User: A tryptophan in one loop of the target, a cupin from Actinomycetes, marks the site where this 74-residue minibinder sits.

Target sequence: MGRLCGAGVVAGALVVGPGVASAQATPPDPGVVSTLVWKKKVWGNDLTLRRIRMPAGTSTGWHYHRGPVAAKVVKGTLSHFDSSCKSDGVYAAGGTLLEQWGSNNVHIGRNLGSGELVLEVLYAQPSGSPLAVDAPDPGCAFGNPGAATQPGTARPS

Starting binder: MSEKEEGEFLWQMSKKFFGNSPEFNKVASKYSVPSSRKEFIKKAKEIIEEIKNPKLKEDVKDFLEFIEEFFKDR

Predicted starting complex, target first:
């Protein structure tokens, strides 16, 4: 519990440096569309499958989950980043990633390619929980898309 | 992910779903953390056979079938 919330506790008045985390949540970019494919209640939890279509150059916004998430890339390439602003994976079509959950695991998925990215995402959440919670930008400078284009499924970022 | 990390993740996911069930916890405590997805599936099937509560058994079985389907191309 010692983690500082991303709500901009620096009270604006003393914020003088670049890279300070935004207090505003970062929702998915315009044009990102998520549709329900399937949902089933299992032992008081929801097992939900959604399809996400992401136009070129868009992102999921920074977010976290309240339960386990697995994503499968159907089309295109997903570039994934953790809150330290480092790539933790690049996933081509057929690739699968497993996302950590909890408010300490803020991440973002980006479509750095030139075509549409299509994901199928399995969410395992307590019933009634949001599938994702939008979070503030942790202060990343994303003018360097090449950092995550290394071979296939990258592990450490 | 390495095979070990994948096995561990799936094990954690099952505990997240079913960890509020004393019966699930009791049965699952007989097993070590799987070191791969294949090992997870094997242990999950054995756990399902040991569960006596029919609703829990059905729900764990449904969970496993969906995991198998979701990952079948990997």
């Amino acid at each position: 519990m010692g983690r500082l919330c991303g709500a901009g506790v620096v009270a604006g008045a003393l914020v003088v440096g670049p890279g300070v985390a935004s207090a505003q949540a970062t929702p998915p970019d315009p044009g990102v569309v998520s549709t329900l494919v399937w949902k089933k209640k299992v032992w008081g939890n929801d097992l939900t499958l959604r399809r996400i279509r992401m136009p070129a150059g868009t992102s999921t916004g920074w977010h976290y989950h309240r339960g386990p998430v697995a994503a499968k890339v159907v089309k295109g390439t997903l570039s994934h980043f953790d809150s330290s602003c480092k790539s933790d994976g690049v996933y081509a079509a057929g690739g699968t990633l497993l996302e950590q959950w909890g408010s300490n695991n803020v991440h973002i998925g980006r479509n750095l390619g030139s075509g549409e990215l299509v994901l199928e995402v399995l969410y395992a959440q307590p019933s009634g929980s949001p599938l994702a919670v939008d979070a503030p930008d942790p202060g990343c400078a994303f003018g360097n898309p090449g950092a995550a284009t290394q071979p296939g499924t990258a592990r450490p970022s | 992910m390495s095979e070990k990390e994948e096995g561990e993740f799936l094990w954690q996911m099952s505990k997240k779903f079913f960890g509020n069930s004393p019966e699930f916890n009791k049965v699952a405590s007989k097993y070590s953390v799987p070191s791969s997805r294949k090992e997870f599936i094997k242990k999950a099937k054995e756990i399902i056979e040991e569960i006596k509560n029919p609703k829990l058994k059905e729900d764990v079985k449904d969970f496993l079938e969906f995991i198998e389907e979701f990952f079948k191309d990997r």

How do they meet?

Advisor: Binder helices 1 and 4 lie against the target's strands and adjoining loops, including that tryptophan, Trp43. All structures and binding effects here are computed predictions, not experimental measurements. Each variant is made from, and compared with, the best design so far, the incumbent.

User: What happens with binder Phe9 to Trp and Phe17 to Val?

Advisor: Phe9 rests against target Pro68, Leu98, Glu99 and Trp101, and Phe17 against Val42, Asn45, Leu47 and Ala124. The variant ranks higher and becomes the incumbent. Trp9 meets target Pro68, Val69, Ala70 and Leu98, while Val17 keeps only a backbone hydrogen bond to Asn45. Neither substitution can be credited alone.

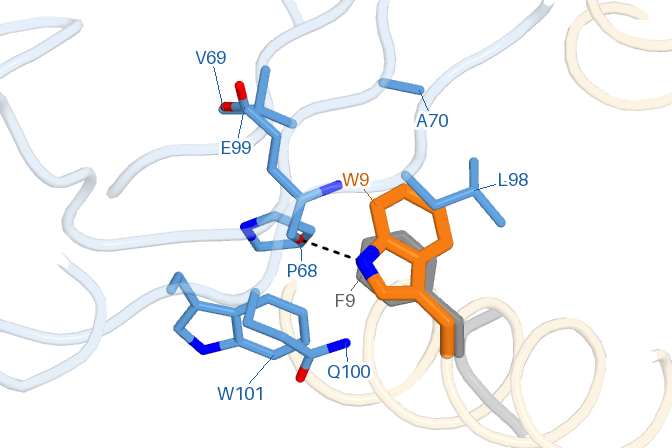
Phe9 to Trp, with the old side chain gray, the new one orange, and target residues including Pro68, Leu98 and Trp101 blue. Dashes in these pictures mark polar contacts in a single prediction; the text counts only contacts that most of the models share.

User: And Asp73 to Asn?

Advisor: This binder loop residue has no stable contact with the target. The substitution is predicted to be neutral, so the incumbent stays. Asn73 finds no partner either, which probably explains why removing the charge matters little.

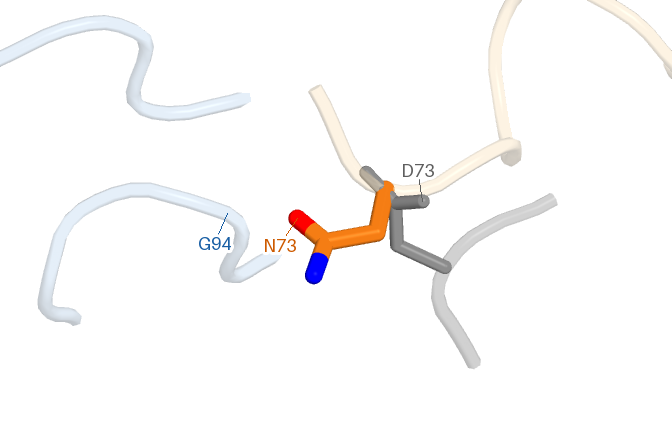
Asp73 to Asn, shown with target Gly94.

User: What about Phe70 to Asp?

Advisor: Binder Phe70, in helix 4, lies against target Leu49, Ala70, Lys72 and Leu122, and its backbone hydrogen-bonds to Lys72. The change is predicted to be harmless, but is not kept. Asp70 makes no lasting contact, while binder Asn20 regains a hydrogen bond to target Trp43. The contacts do not explain why so much packing is dispensable.

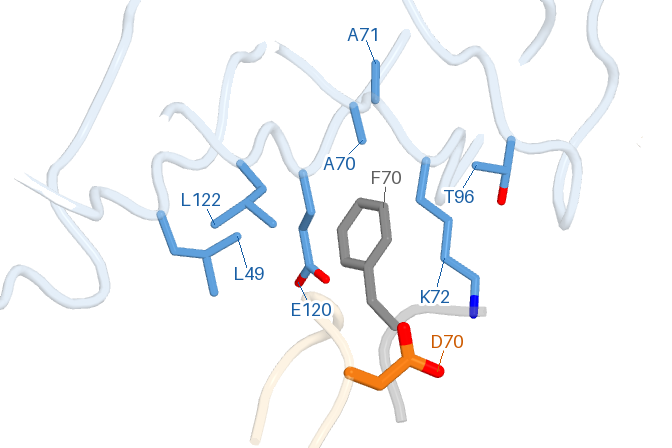
Phe70 to Asp among target Leu49, Ala70, Lys72 and Leu122.

User: Suppose Phe70 to Ile comes with Phe71 to Met?

Advisor: Phe70 has the contacts just described, and binder Phe71 grazes target Thr96 and Leu98. This variant ranks lower. Ile70 only brushes target Leu49, Ala70 and Lys72, and Met71 settles on Leu98. Since position 70 tolerates aspartate, losing the ring at 71 may be the cost, though the pair cannot establish that.

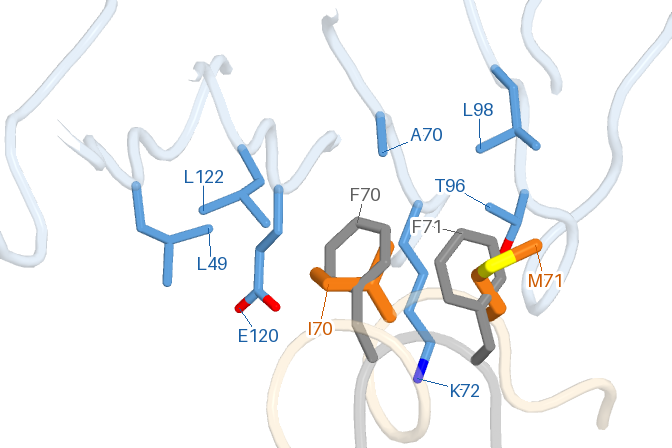
Phe70 to Ile and Phe71 to Met, with target Leu49, Lys72, Thr96 and Leu98.

User: How does Gln12 to Met fare?

Advisor: Gln12, in helix 1, just reaches target Trp101. The variant ranks about level with the incumbent, which stays. Met12 lies more fully against the indole, as methionine often does with aromatic rings, but that contact apparently adds little.

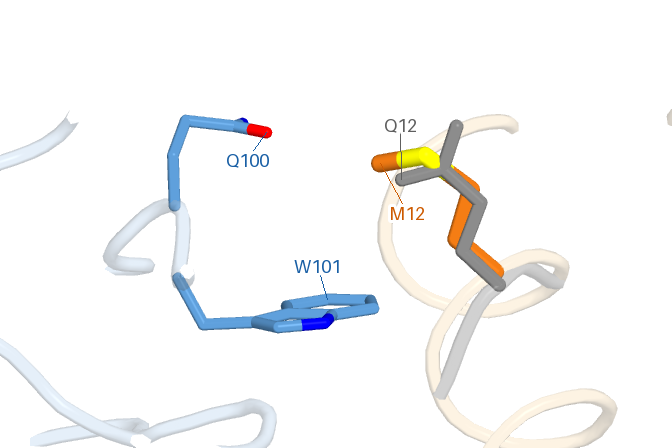
Gln12 to Met beside target Gln100 and Trp101.

User: And Arg74 to Leu?

Advisor: The binder's terminal arginine lightly touches target Thr96. Replacing it is predicted to be neutral, and the change is not carried forward. Leu74 has no steady partner, suggesting that the light contact contributes little.

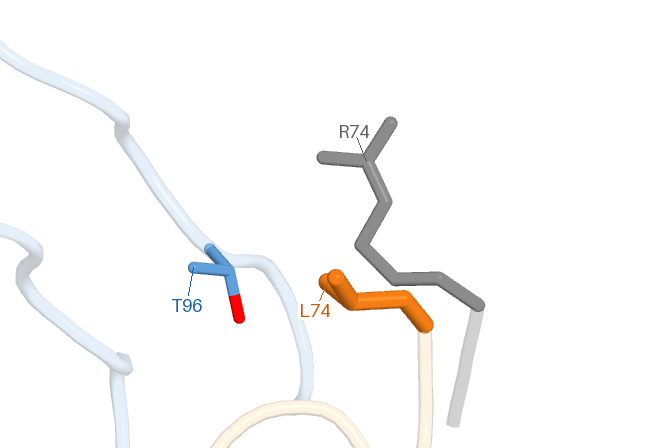
Arg74 to Leu near target Thr96.

User: What does Trp9 to Tyr do?

Advisor: Trp9 covers target Pro68, Val69, Ala70 and Leu98. The substitution is predicted to boost binding greatly, and this variant becomes the incumbent. Tyr9 sits against target Pro68, Leu98, Glu99 and Trp101 and hydrogen-bonds to the backbone of Val69 and Glu99. The likely advantage is that its ring covers nonpolar surface while its hydroxyl, able to both donate and accept, satisfies the adjacent main chain.

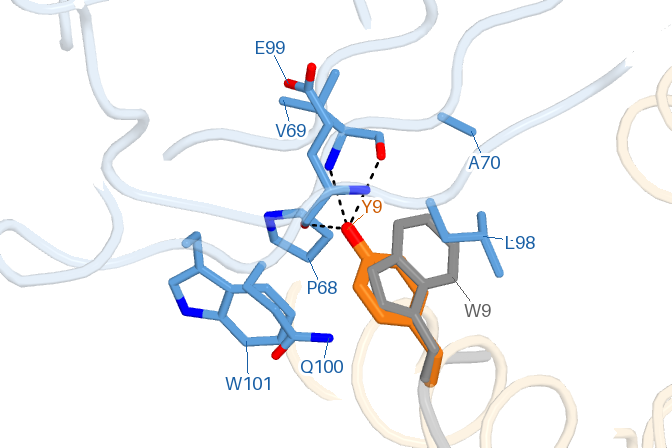
Trp9 to Tyr among target Pro68, Val69, Leu98, Glu99 and Trp101.

User: What about Lys16 to Gln?

Advisor: Lys16 leans on target Pro68, and its backbone hydrogen-bonds to Asn45. The swap is expected neither to help nor to hurt, so lysine stays. Gln16 keeps those contacts, adds a side-chain hydrogen bond to target Asn45 and touches Ala124. The new bond may merely replace one with water.

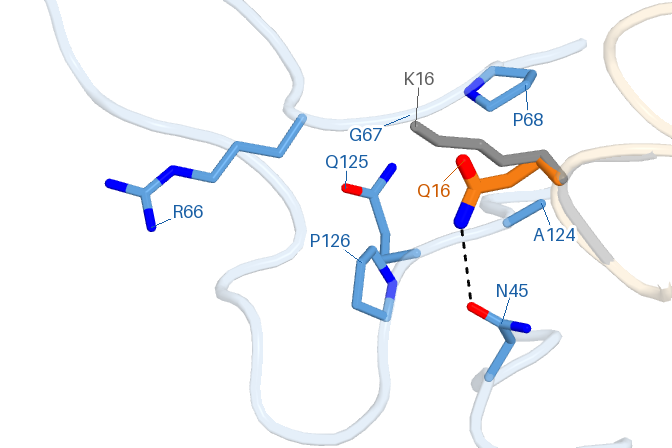
Lys16 to Gln with target Asn45, Pro68 and Ala124.

User: And Ser21 to Met together with Phe63 to Tyr?

Advisor: Ser21, in a binder loop, touches target Trp43, and Phe63, in helix 4, touches target Leu47. The pair is predicted to be harmful. Both new residues keep the same partners, so the contacts offer no clear explanation. Extra bulk by the tryptophan or a hydroxyl beside the leucine could be responsible.

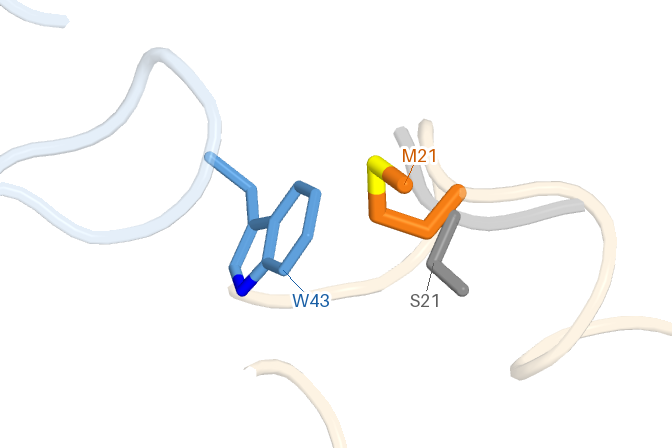
Ser21 to Met beside target Trp43.

User: How about Leu56 to Val with Asp59 to Tyr?

Advisor: In helix 4, Leu56 rests on target Trp43, while Asp59 touches target Val42 and hydrogen-bonds to Trp43. The variant ranks far lower. Both replacements still reach those residues, but that hydrogen bond disappears, as do the backbone bonds from binder Val17 and Phe70 and the contact of binder Phe18 with Trp43. The changed shapes may unseat both helices, although the blame cannot be divided.

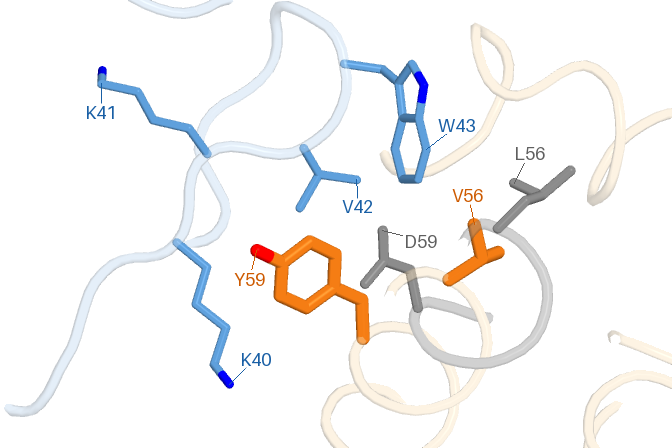
Asp59 to Tyr and Leu56 to Val, with target Lys40, Val42 and Trp43.

User: What of Leu56 to Arg with Ile67 to Arg?

Advisor: Leu56 again starts on target Trp43, and binder Ile67 skims target Leu122. Together the substitutions are predicted to diminish binding sharply. The arginines make much the same contacts, so the cause is uncertain. Long, charged side chains plausibly fit poorly in these nonpolar surroundings, or disturb the binder's own fold.

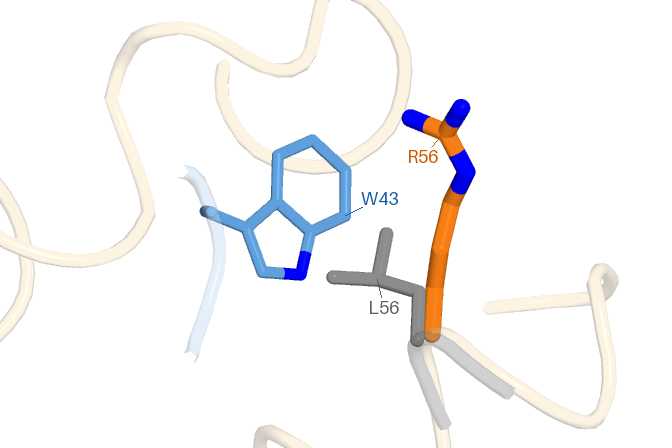
Leu56 to Arg beside target Trp43.

User: And Phe71 to Val by itself?

Advisor: In this incumbent, Phe71 lies against target Thr96. The substitution is expected to hurt. Val71 hardly reaches the threonine, probably because it is too short. A preference for the large ring would also fit the earlier variant containing Met71.

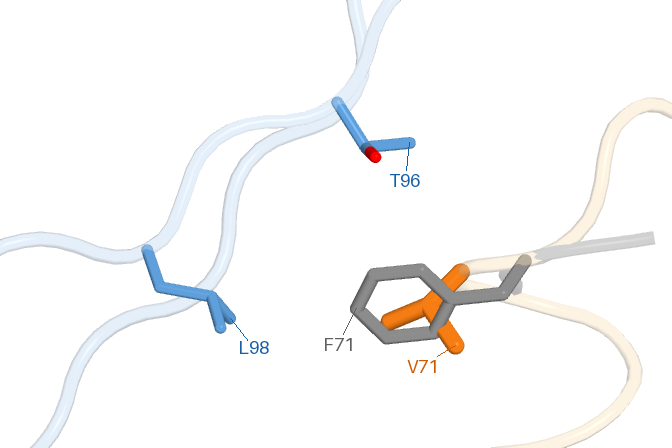
Phe71 to Val near target Thr96 and Leu98.

User: What happens with Glu6 to Phe?

Advisor: Glu6, in helix 1, contacts target Leu98. This change is predicted to be deleterious. Phe6 touches the same leucine, while binder Phe71 gains target Ala70 and binder Arg74 loses target Thr96. These shifts give no obvious reason, but a nonpolar neighbor evidently does not guarantee that an aromatic side chain suits.

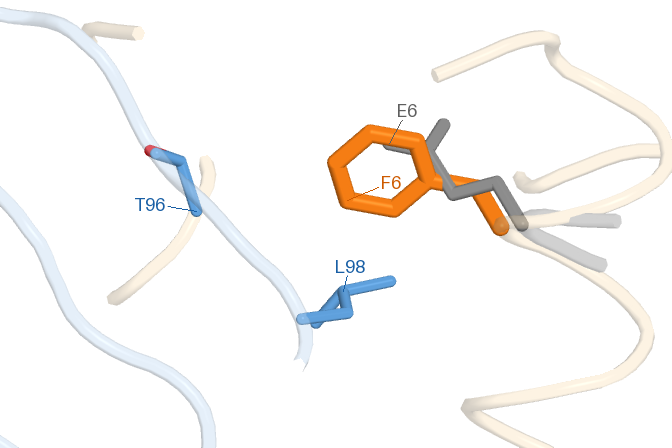
Glu6 to Phe with target Thr96 and Leu98.

User: How do Val17 to Met and Ser21 to Asn fare?

Advisor: Val17 touches target Val42 and hydrogen-bonds through its backbone to Asn45, while Ser21 sits on target Trp43. The pair is expected to hurt substantially. Met17 spreads over target Val42, Asn45, Leu47 and Ala124, much as the original phenylalanine does, and Asn21 scarcely meets Trp43. Small residues may fit best at both positions, which agrees with the other variants there, though neither is changed alone.

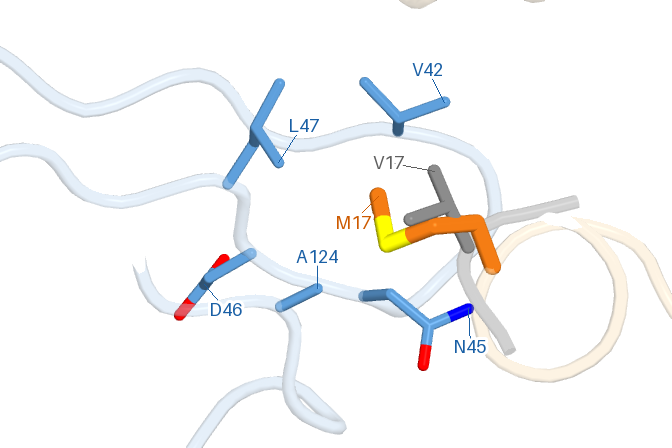
Val17 to Met among target Val42, Asn45, Leu47 and Ala124.

User: And Tyr9 to Glu with Phe70 to Tyr?

Advisor: Tyr9 has its ring contacts and its bonds to the target backbone, and binder Phe70 lies along target Ala70, Ala71 and Lys72. The combination is predicted to be strongly deleterious. Glu9 touches only target Leu98 and Gln100, whereas Tyr70 adds hydrogen bonds to the backbone of target Ala70, Ala71, Lys72 and Glu120. Losing the ring and hydroxyl at position 9 probably outweighs anything those bonds offer.

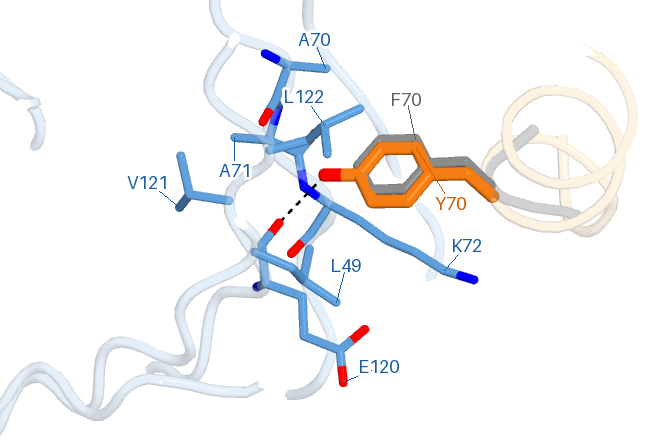
Phe70 to Tyr with target Ala70, Ala71, Lys72 and Glu120.

User: What about Phe18 to Arg with Asp73 to Tyr?

Advisor: Phe18, in helix 1, presses on target Val42 and Trp43, and Asp73 now grazes target Lys72. This variant ranks much lower. Arg18 keeps Trp43 but loses Val42, binder Ser21 and Asp59 also lose contacts there, and Tyr73 remains marginal. Since position 73 tolerates asparagine, the likelier cause is a charge replacing a ring on that nonpolar patch.

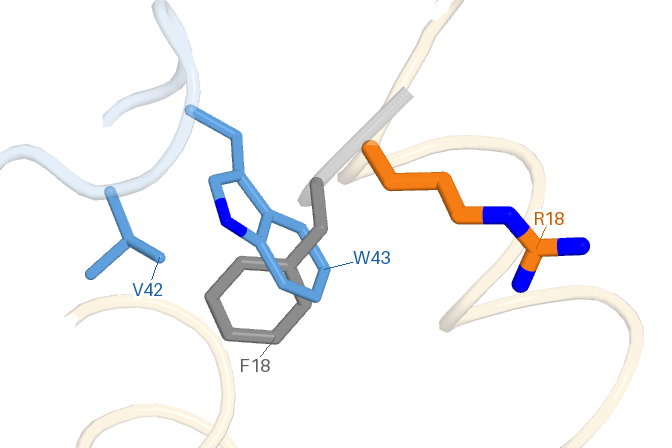
Phe18 to Arg beside target Val42 and Trp43.

User: And Phe66 to Ile?

Advisor: Phe66, in helix 4, contacts target Trp38, Leu49 and Leu122. The substitution is predicted to be beneficial, making this variant the incumbent. Ile66 meets target Trp38, Leu47 and Leu122, and binder Asp62 gains contact with target Lys40. The compact, branched side chain may let the helix settle better against the strands.

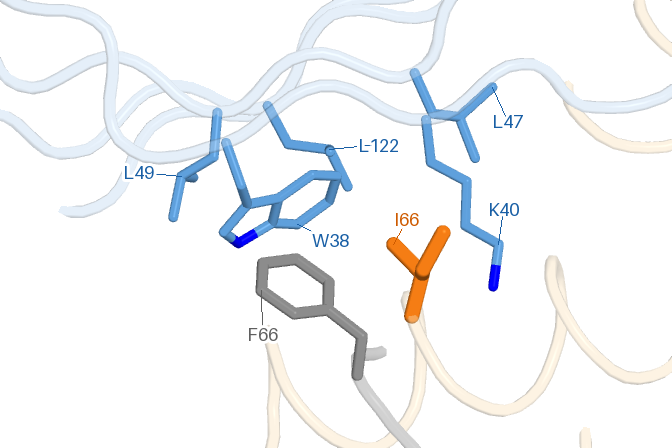
Phe66 to Ile among target Trp38, Lys40, Leu47, Leu49 and Leu122.

User: Which design ranks highest overall?

Advisor: That last variant, which ranks far higher than the start and has a confidently predicted interface. Its net substitutions are Phe9 to Tyr, Phe17 to Val and Phe66 to Ile.

Final binder: MSEKEEGEYLWQMSKKVFGNSPEFNKVASKYSVPSSRKEFIKKAKEIIEEIKNPKLKEDVKDFLEIIEEFFKDR

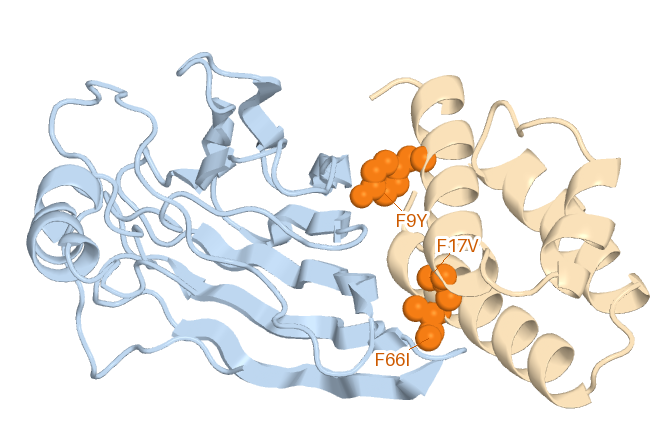
The final complex, with the target pale blue, the binder pale orange and side chains that differ from the start as orange spheres.

User: So what does this target want from a binder?

Advisor: The predictions most clearly favor tyrosine at binder position 9, with its ring against target Pro68, Leu98 and Trp101 and hydrogen bonds to the backbone of Val69 and Glu99. Along the strands, they prefer isoleucine to phenylalanine at binder position 66, facing target Trp38, Leu47 and Leu122, but a large ring at binder position 71, facing target Thr96.

Around target Val42 and Trp43, they favor keeping the binder's nonpolar Phe18 and Leu56, hydrogen-bonding Asp59, and small Val17 and Ser21, although that evidence comes from paired substitutions. They disfavor phenylalanine at binder position 6, and variants that put charge at 9, 18, 56 or 67 or add bulk at 17, 21 or 59. Binder positions 12, 16, 70, 73 and 74 each tolerate a single substitution, so gaining or losing a contact is by itself a poor guide to predicted binding.